Designing a minibinder against diadenosine tetraphosphate hydrolase

How can a small protein grip a site made mostly of loops? On this diadenosine tetraphosphate hydrolase from Bacteriovoracales, nonpolar proline rings lay among backbone polar groups, histidines and charged side chains. A binder had to cover the greasy parts while replacing the hydrogen bonds that the polar parts would otherwise make with water. All structures here were modeled, so every effect on binding is a prediction, not a measurement.

The target: MAEFTLHPRLEDSSVFVCDLDLCQVRLNFDGDLDWLLLIPRRAGLEELIDLDDKDQAQLVKEVNFVSRVLKDEVRPDKINVASLGNQVPQLHIHVIARYKNDRAWPGATFGHPPINEFDEQRAEFWKQKLGLGLN

The starting 66-residue minibinder: MDIDKLPEEFFRILGKAVLKEYIRLYKEEGGPPEEIKVTVEYEGKEYDVYLPAPQIPKLFQKYLSI

Predicted structure:
Amino acid sequence: MAEFTLHPRLEDSSVFVCDLDLCQVRLNFDGDLDWLLLIPRRAGLEELIDLDDKDQAQLVKEVNFVSRVLKDEVRPDKINVASLGNQVPQLHIHVIARYKNDRAWPGATFGHPPINEFDEQRAEFWKQKLGLGLN
Amino acid sequence: MDIDKLPEEFFRILGKAVLKEYIRLYKEEGGPPEEIKVTVEYEGKEYDVYLPAPQIPKLFQKYLSI
Repeated sequence: MAEFTLHPRLEDSSVFVCDLDLCQVRLNFDGDLDWLLLIPRRAGLEELIDLDDKDQAQLVKEVNFVSRVLKDEVRPDKINVASLGNQVPQLHIHVIARYKNDRAWPGATFGHPPINEFDEQRAEFWKQKLGLGLN
Repeated sequence: MDIDKLPEEFFRILGKAVLKEYIRLYKEEGGPPEEIKVTVEYEGKEYDVYLPAPQIPKLFQKYLSI
């Protein structure tokens, strides 16, 4: 039975939000942005191509679910969806609500420090909005 | 300091401390700080770490680009 273990840097930089059918969802410690992480709960994944076809389809379904909830709840100008992995090789998908006046617009947010402290109540908010999962 | 050669756990502790101090200094000074000094504890020992301006973005590129 494969054992899923969260990479320490993902654990240290985010807080647990919920489990979907495939992904653990976490909220990045960013006081400026609603920045979610989706981590497929499979051992040994680094790239999207490491997922089988069923899990790839499920991942897209879950990214789309999270994106819809973000659009509905915080009405961003854009949603950025990205996978990097250069610093943390465990496969994780960023889903980020973006605004034309946010700190990094029009660039990507990676490497740009927030200027506000993380608010733990944002994690509780997203737990409530996402915790029902897909129907 | 060569952040690329730090033990992973030390780097995580350092990154947290530097980010917290960055936010504090940003509020206090009204903009990005020109340097950061923090004290971190690792394996029961204290380390005073000094980051001059050129190293602050380098640390954040590594710490925040996950």

Each candidate carried one or two swaps in the binder and was compared with the parent, the best design up to that point.

Candidate 1. Lys62→Tyr changed a residue in the binder's second helix that lay against target Gln87 and hydrogen-bonded through its backbone to target Arg9. The candidate was predicted to bind far more weakly and was dropped. It had no reliable pose, leaving the cause unclear.

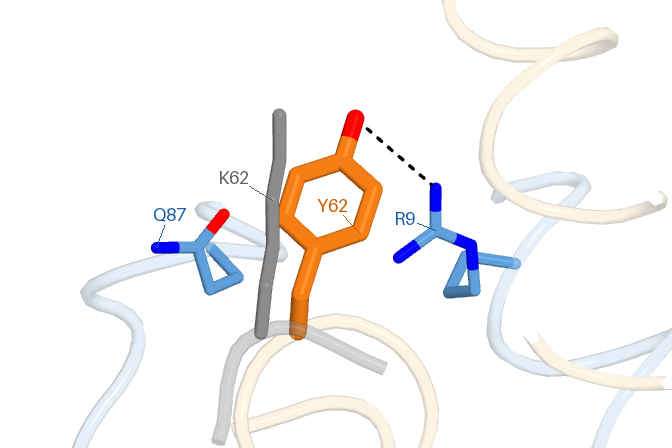
Lys62→Tyr near target Arg9 and Gln87, with the old side chain gray, the new one orange and target residues blue. Dashes in these pictures mark polar contacts in a single prediction; some don't hold up in repeat predictions, and the text doesn't count them.

Candidate 2. Ser65→Asp and Ile66→Val altered the binder's tail. Ser65 had hydrogen-bonded to the backbone of target Gly111, while Ile66 touched target Val88 and made a backbone hydrogen bond to His92. The result was a large predicted loss, with no dependable placement. Aspartate may have brought an unwelcome charge, though either swap could have been responsible.

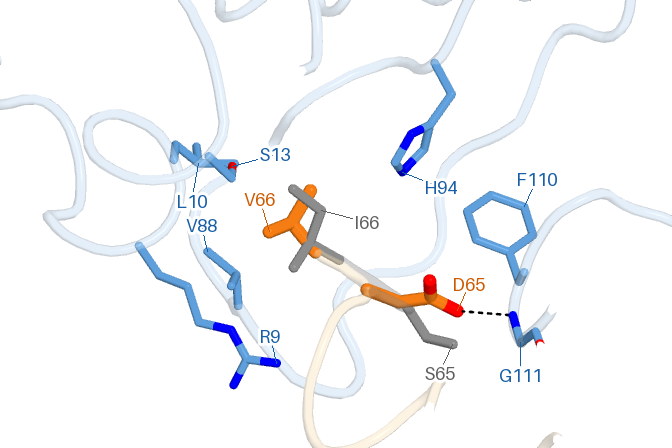
Ser65→Asp and Ile66→Val near target Val88, His94, Phe110 and Gly111.

Candidate 3. Ile23→Arg replaced a first-helix side chain resting along target Pro114, Ile115, Asn116 and Glu117. This was predicted to weaken binding, and the pose became uncertain. A long, charged chain probably covered that stretch less well than compact isoleucine.

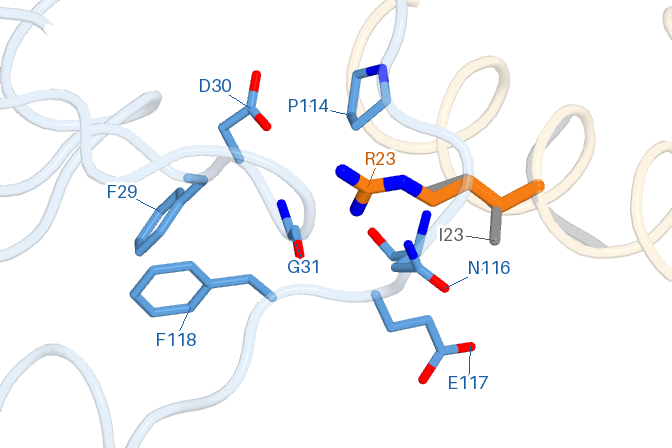
Ile23→Arg laid onto the parent's pose, near target Pro114, Asn116 and Glu117.

Candidate 4. Glu8→Asn and Leu19→Ile changed two first-helix residues, the former salt-bridged to target Arg9 and the latter leaning on target Pro114. Together they were predicted to destabilize the complex severely. No convincing pose emerged, so the removed charge and the altered branching could not be weighed separately.

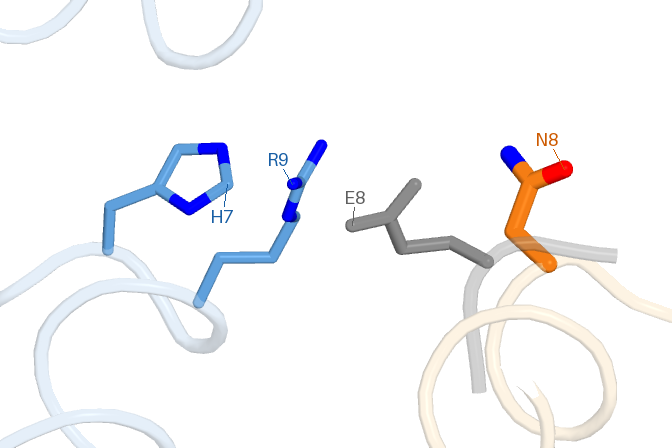
Glu8→Asn laid onto the parent's pose, near target His7 and Arg9.

Candidate 5. Tyr26→Val shrank a residue touching target Ile115, and Ser65→Ala removed the hydroxyl bonded to target Gly111. Predicted binding was essentially unchanged, and the parent stayed. Val26 still reached Ile115, Ala65 met target Phe110, and binder Ile66 picked up target Gln87, while binder Glu8 and Arg12 lost some packing. The new contacts may have offset the missing ones.

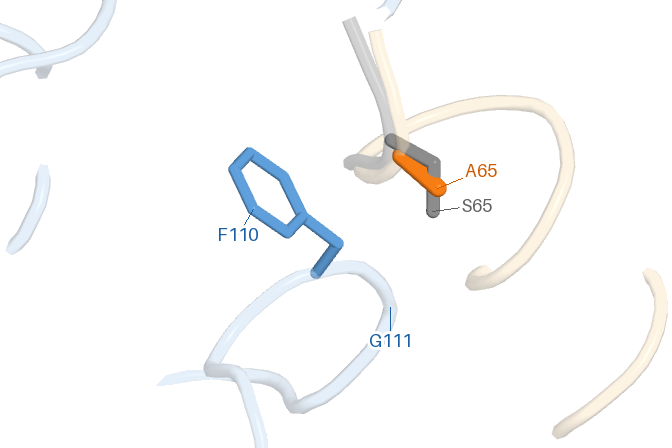
Ser65→Ala near target Phe110 and Gly111.

Candidate 6. Leu19→Tyr enlarged the side chain on target Pro114, and Ile66→Val trimmed the one on target Val88. Much weaker binding was predicted, without a trustworthy pose. Crowding at the proline or poorer coverage by the tail could each have contributed.

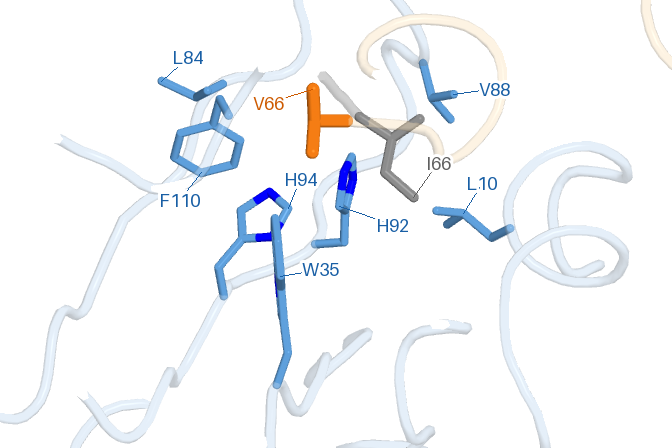
Ile66→Val near target Leu84, Val88, His92 and His94.

Candidate 7. Arg12→Met replaced a first-helix residue that touched target Pro8 and Arg9 and formed a salt bridge with Asp12. With it came Pro57→Asp, at a second-helix position with no steady target contact. The pair was predicted to stabilize the complex and became the parent. Met12 lay against Arg9, Asp57 made no lasting contact, and binder Glu8 lost its salt bridge to Arg9. Removing a positive charge beside Arg9 may have helped, as might relieving the helix of a proline.

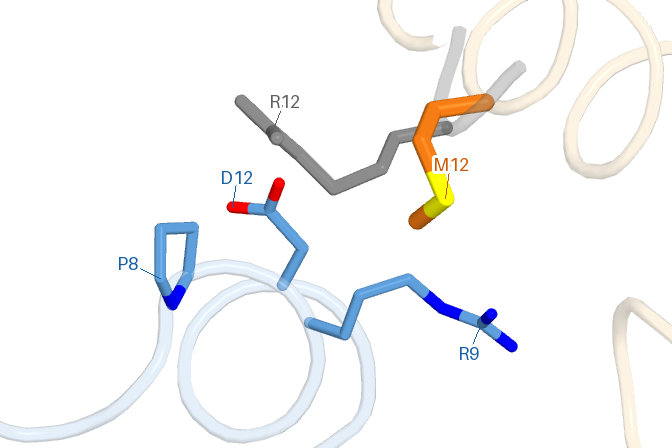
Arg12→Met near target Pro8, Arg9 and Asp12.

Candidate 8. Tyr22→Ile took a first-helix ring off target Pro113, while Ile66→Tyr put a ring in the tail beside target Val88. A steep predicted loss followed, and the binder's position was unresolved. Aromatic rings stack well on proline, so losing one could have hurt, as could the terminal bulk.

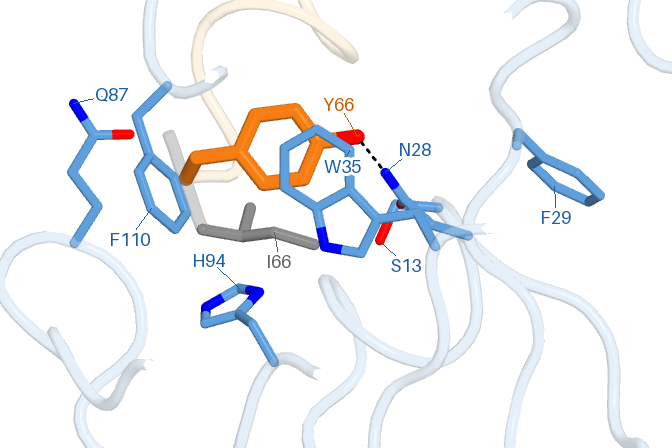
Ile66→Tyr near target Trp35, Gln87, His94 and Phe110.

Candidate 9. Lys62→Tyr was tried again, now in a parent whose lysine kept its backbone bond to target Arg9 but no longer rested on Gln87. This time it was predicted to strengthen binding and was carried forward. Tyr62 preserved the bond and restored the Gln87 contact. Its value apparently depended on Met12, Asp57 or both, although the contacts did not reveal why.

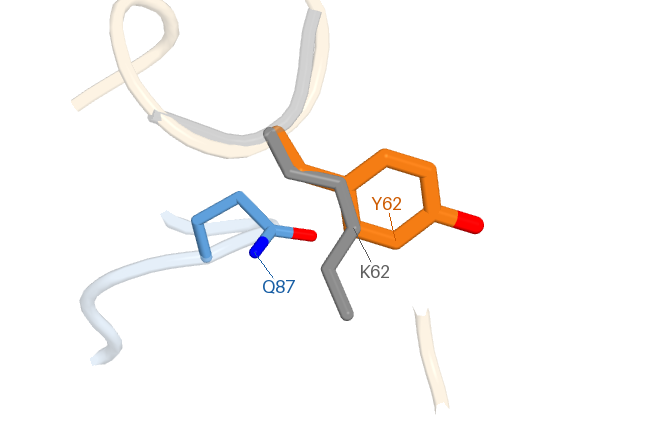
Lys62→Tyr beside target Gln87.

Candidate 10. Tyr22→Phe removed a hydroxyl from the ring on target Pro113, and Ile66→Gln lengthened the residue on target Val88 and made it polar. The candidate was predicted to bind far more weakly, and its pose was in doubt. Glutamine may have fitted poorly, but a role for the hydroxyl could not be excluded.

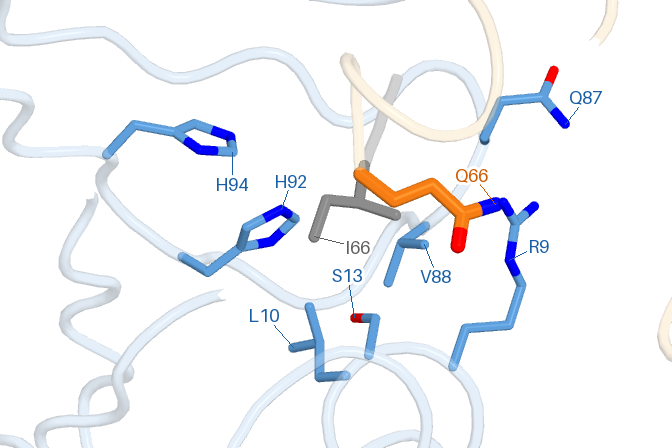
Ile66→Gln laid onto the parent's pose, near target Gln87, Val88, His92 and His94.

Candidate 11. Phe10→Tyr changed a first-helix residue with no steady target contact, and Ile66→Thr changed the one meeting target Val88 and His92. This was a predicted gain, and both swaps entered the parent. Tyr10 stayed off the interface. Thr66 still packed against Val88, hydrogen-bonded to His92, and added backbone-to-backbone bonds with target Gly85 and Val88. Threonine's paired methyl and hydroxyl plausibly suited this partly polar spot, though Tyr10 may have contributed indirectly.

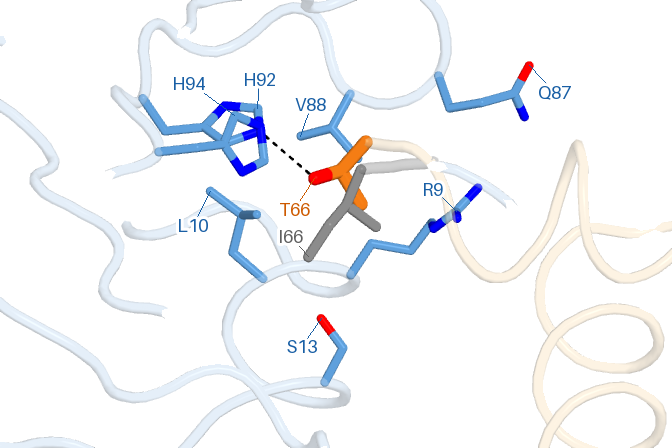
Ile66→Thr near target Gln87, Val88, His92 and His94.

Candidate 12. Phe60→Asn and Tyr63→Trp altered second-helix residues that, respectively, covered target Pro113 and made a backbone hydrogen bond to target Arg9. They were predicted to weaken binding greatly, leaving no credible pose. Asparagine likely covered proline poorly, and tryptophan may have been too large.

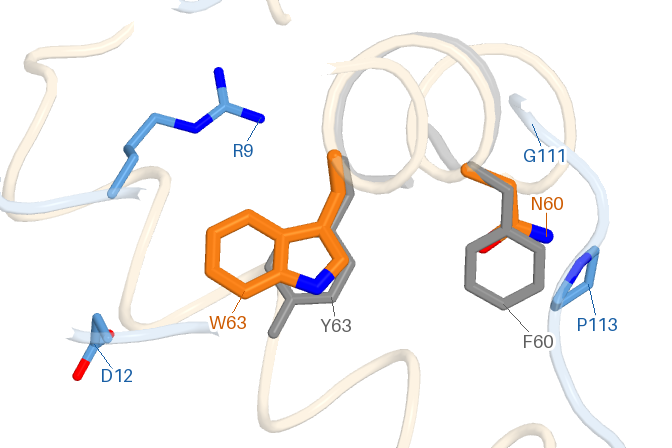
Phe60→Asn and Tyr63→Trp near target Arg9, Asp12, Gly111 and Pro113.

Candidate 13. Glu8→Met replaced a residue by then only grazing target Arg9, and Ser65→Lys replaced the hydrogen-bond partner of target Gly111. The complex was predicted to be much less stable, with no settled arrangement. Lysine's length and charge were plausible culprits, but were not tested alone.

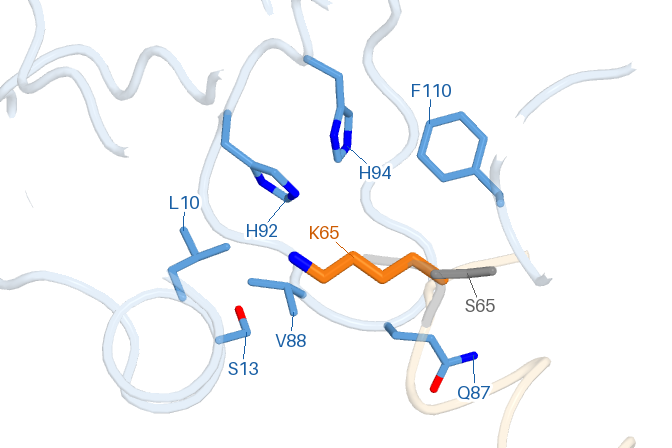
Ser65→Lys near target Gln87, Val88, His94 and Phe110.

Candidate 14. Lys16→His changed a first-helix residue that just brushed target Asp12, while Phe60→Tyr added a hydroxyl to the ring on target Pro113. Predicted binding fell sharply, and the pose could not be trusted. The hydroxyl may have lacked a partner, or the lysine's charge may have mattered at a distance.

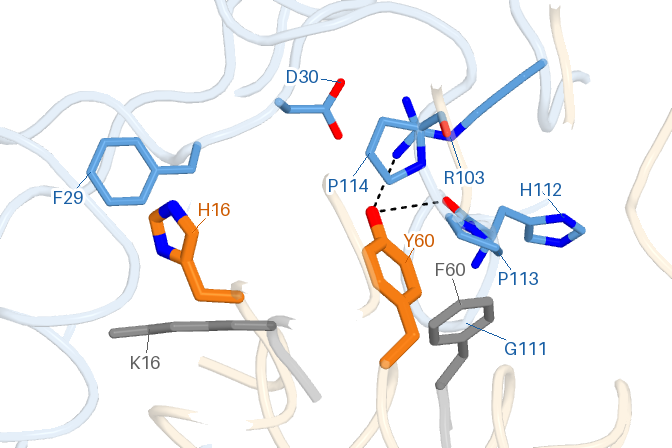
Lys16→His and Phe60→Tyr near target Gly111, His112, Pro113 and Pro114.

Candidate 15. Glu8→Gln neutralized the residue skimming target Arg9, and Tyr62→Arg replaced the one touching target Gln87 and backbone-bonded to Arg9. The outcome was a large predicted loss. Both new residues kept the old contacts, which therefore offered no explanation. A more positive binder may have been less welcome near Arg9.

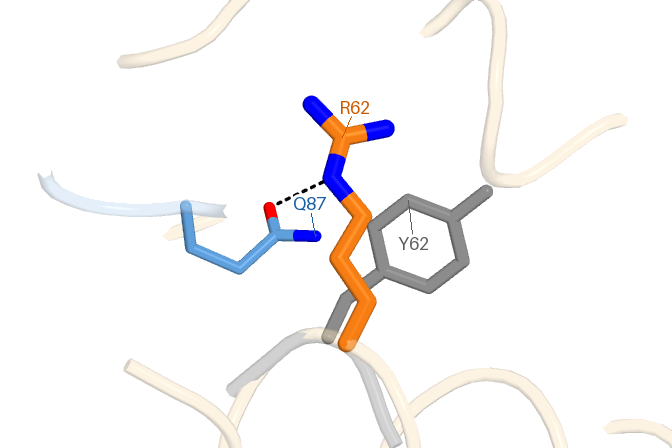
Tyr62→Arg beside target Gln87.

Candidate 16. Lys27→Glu reversed a first-helix charge in faint contact with target Ile115, Asn116 and Glu117, and Ser65→Arg enlarged the residue bonded to target Gly111. Far weaker binding was predicted, with no reliable placement. Glutamate could have repelled Glu117, or arginine could have crowded the tail.

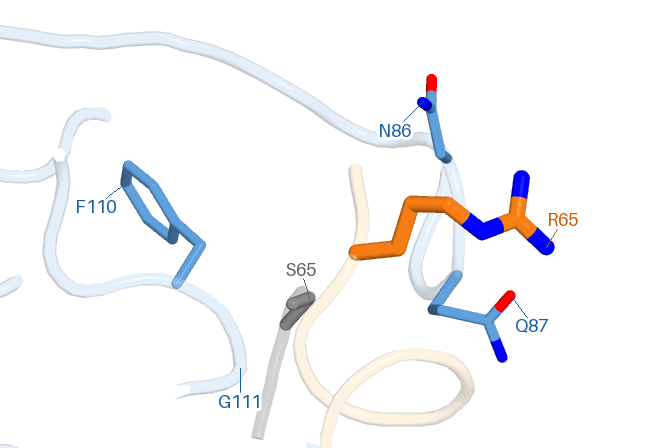
Ser65→Arg laid onto the parent's pose, near target Asn86, Gln87, Phe110 and Gly111.

Candidate 11 was the best overall, predicted to bind far more tightly than the start, with a confidently modeled interface. It carried Phe10→Tyr, Arg12→Met, Pro57→Asp, Lys62→Tyr and Ile66→Thr.

Its sequence: MDIDKLPEEYFMILGKAVLKEYIRLYKEEGGPPEEIKVTVEYEGKEYDVYLPAPQIDKLFQYYLST

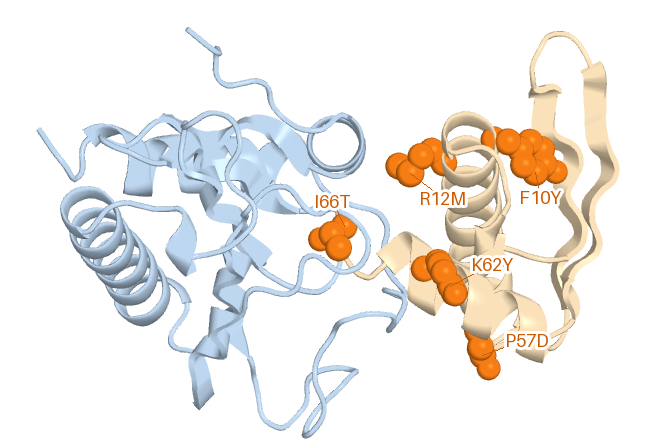
The final complex, with the target pale blue, the binder pale orange and side chains that differ from the start as orange spheres.

The predictions favored nonpolar and aromatic cover for the target's proline loop: binder Tyr22, Phe60 and Leu64 on Pro113, Leu19 and Ile23 on Pro114, and Tyr26 on Ile115. Around target Arg9, they favored uncharged packing from binder Phe11 and Met12, with backbone hydrogen bonds from Tyr62 and Tyr63. Tyrosine at 62 helped only once Met12 and Asp57 were present. In the tail, they favored small side chains, with Ser65 bonded to target Gly111 and Thr66 meeting Gly85, Val88 and His92.

They disfavored arginine at binder position 23. Charged residues at 65, long or bulky ones at 66, and replacements at 19, 22 or 60 also looked best avoided, though that evidence came entirely from paired swaps.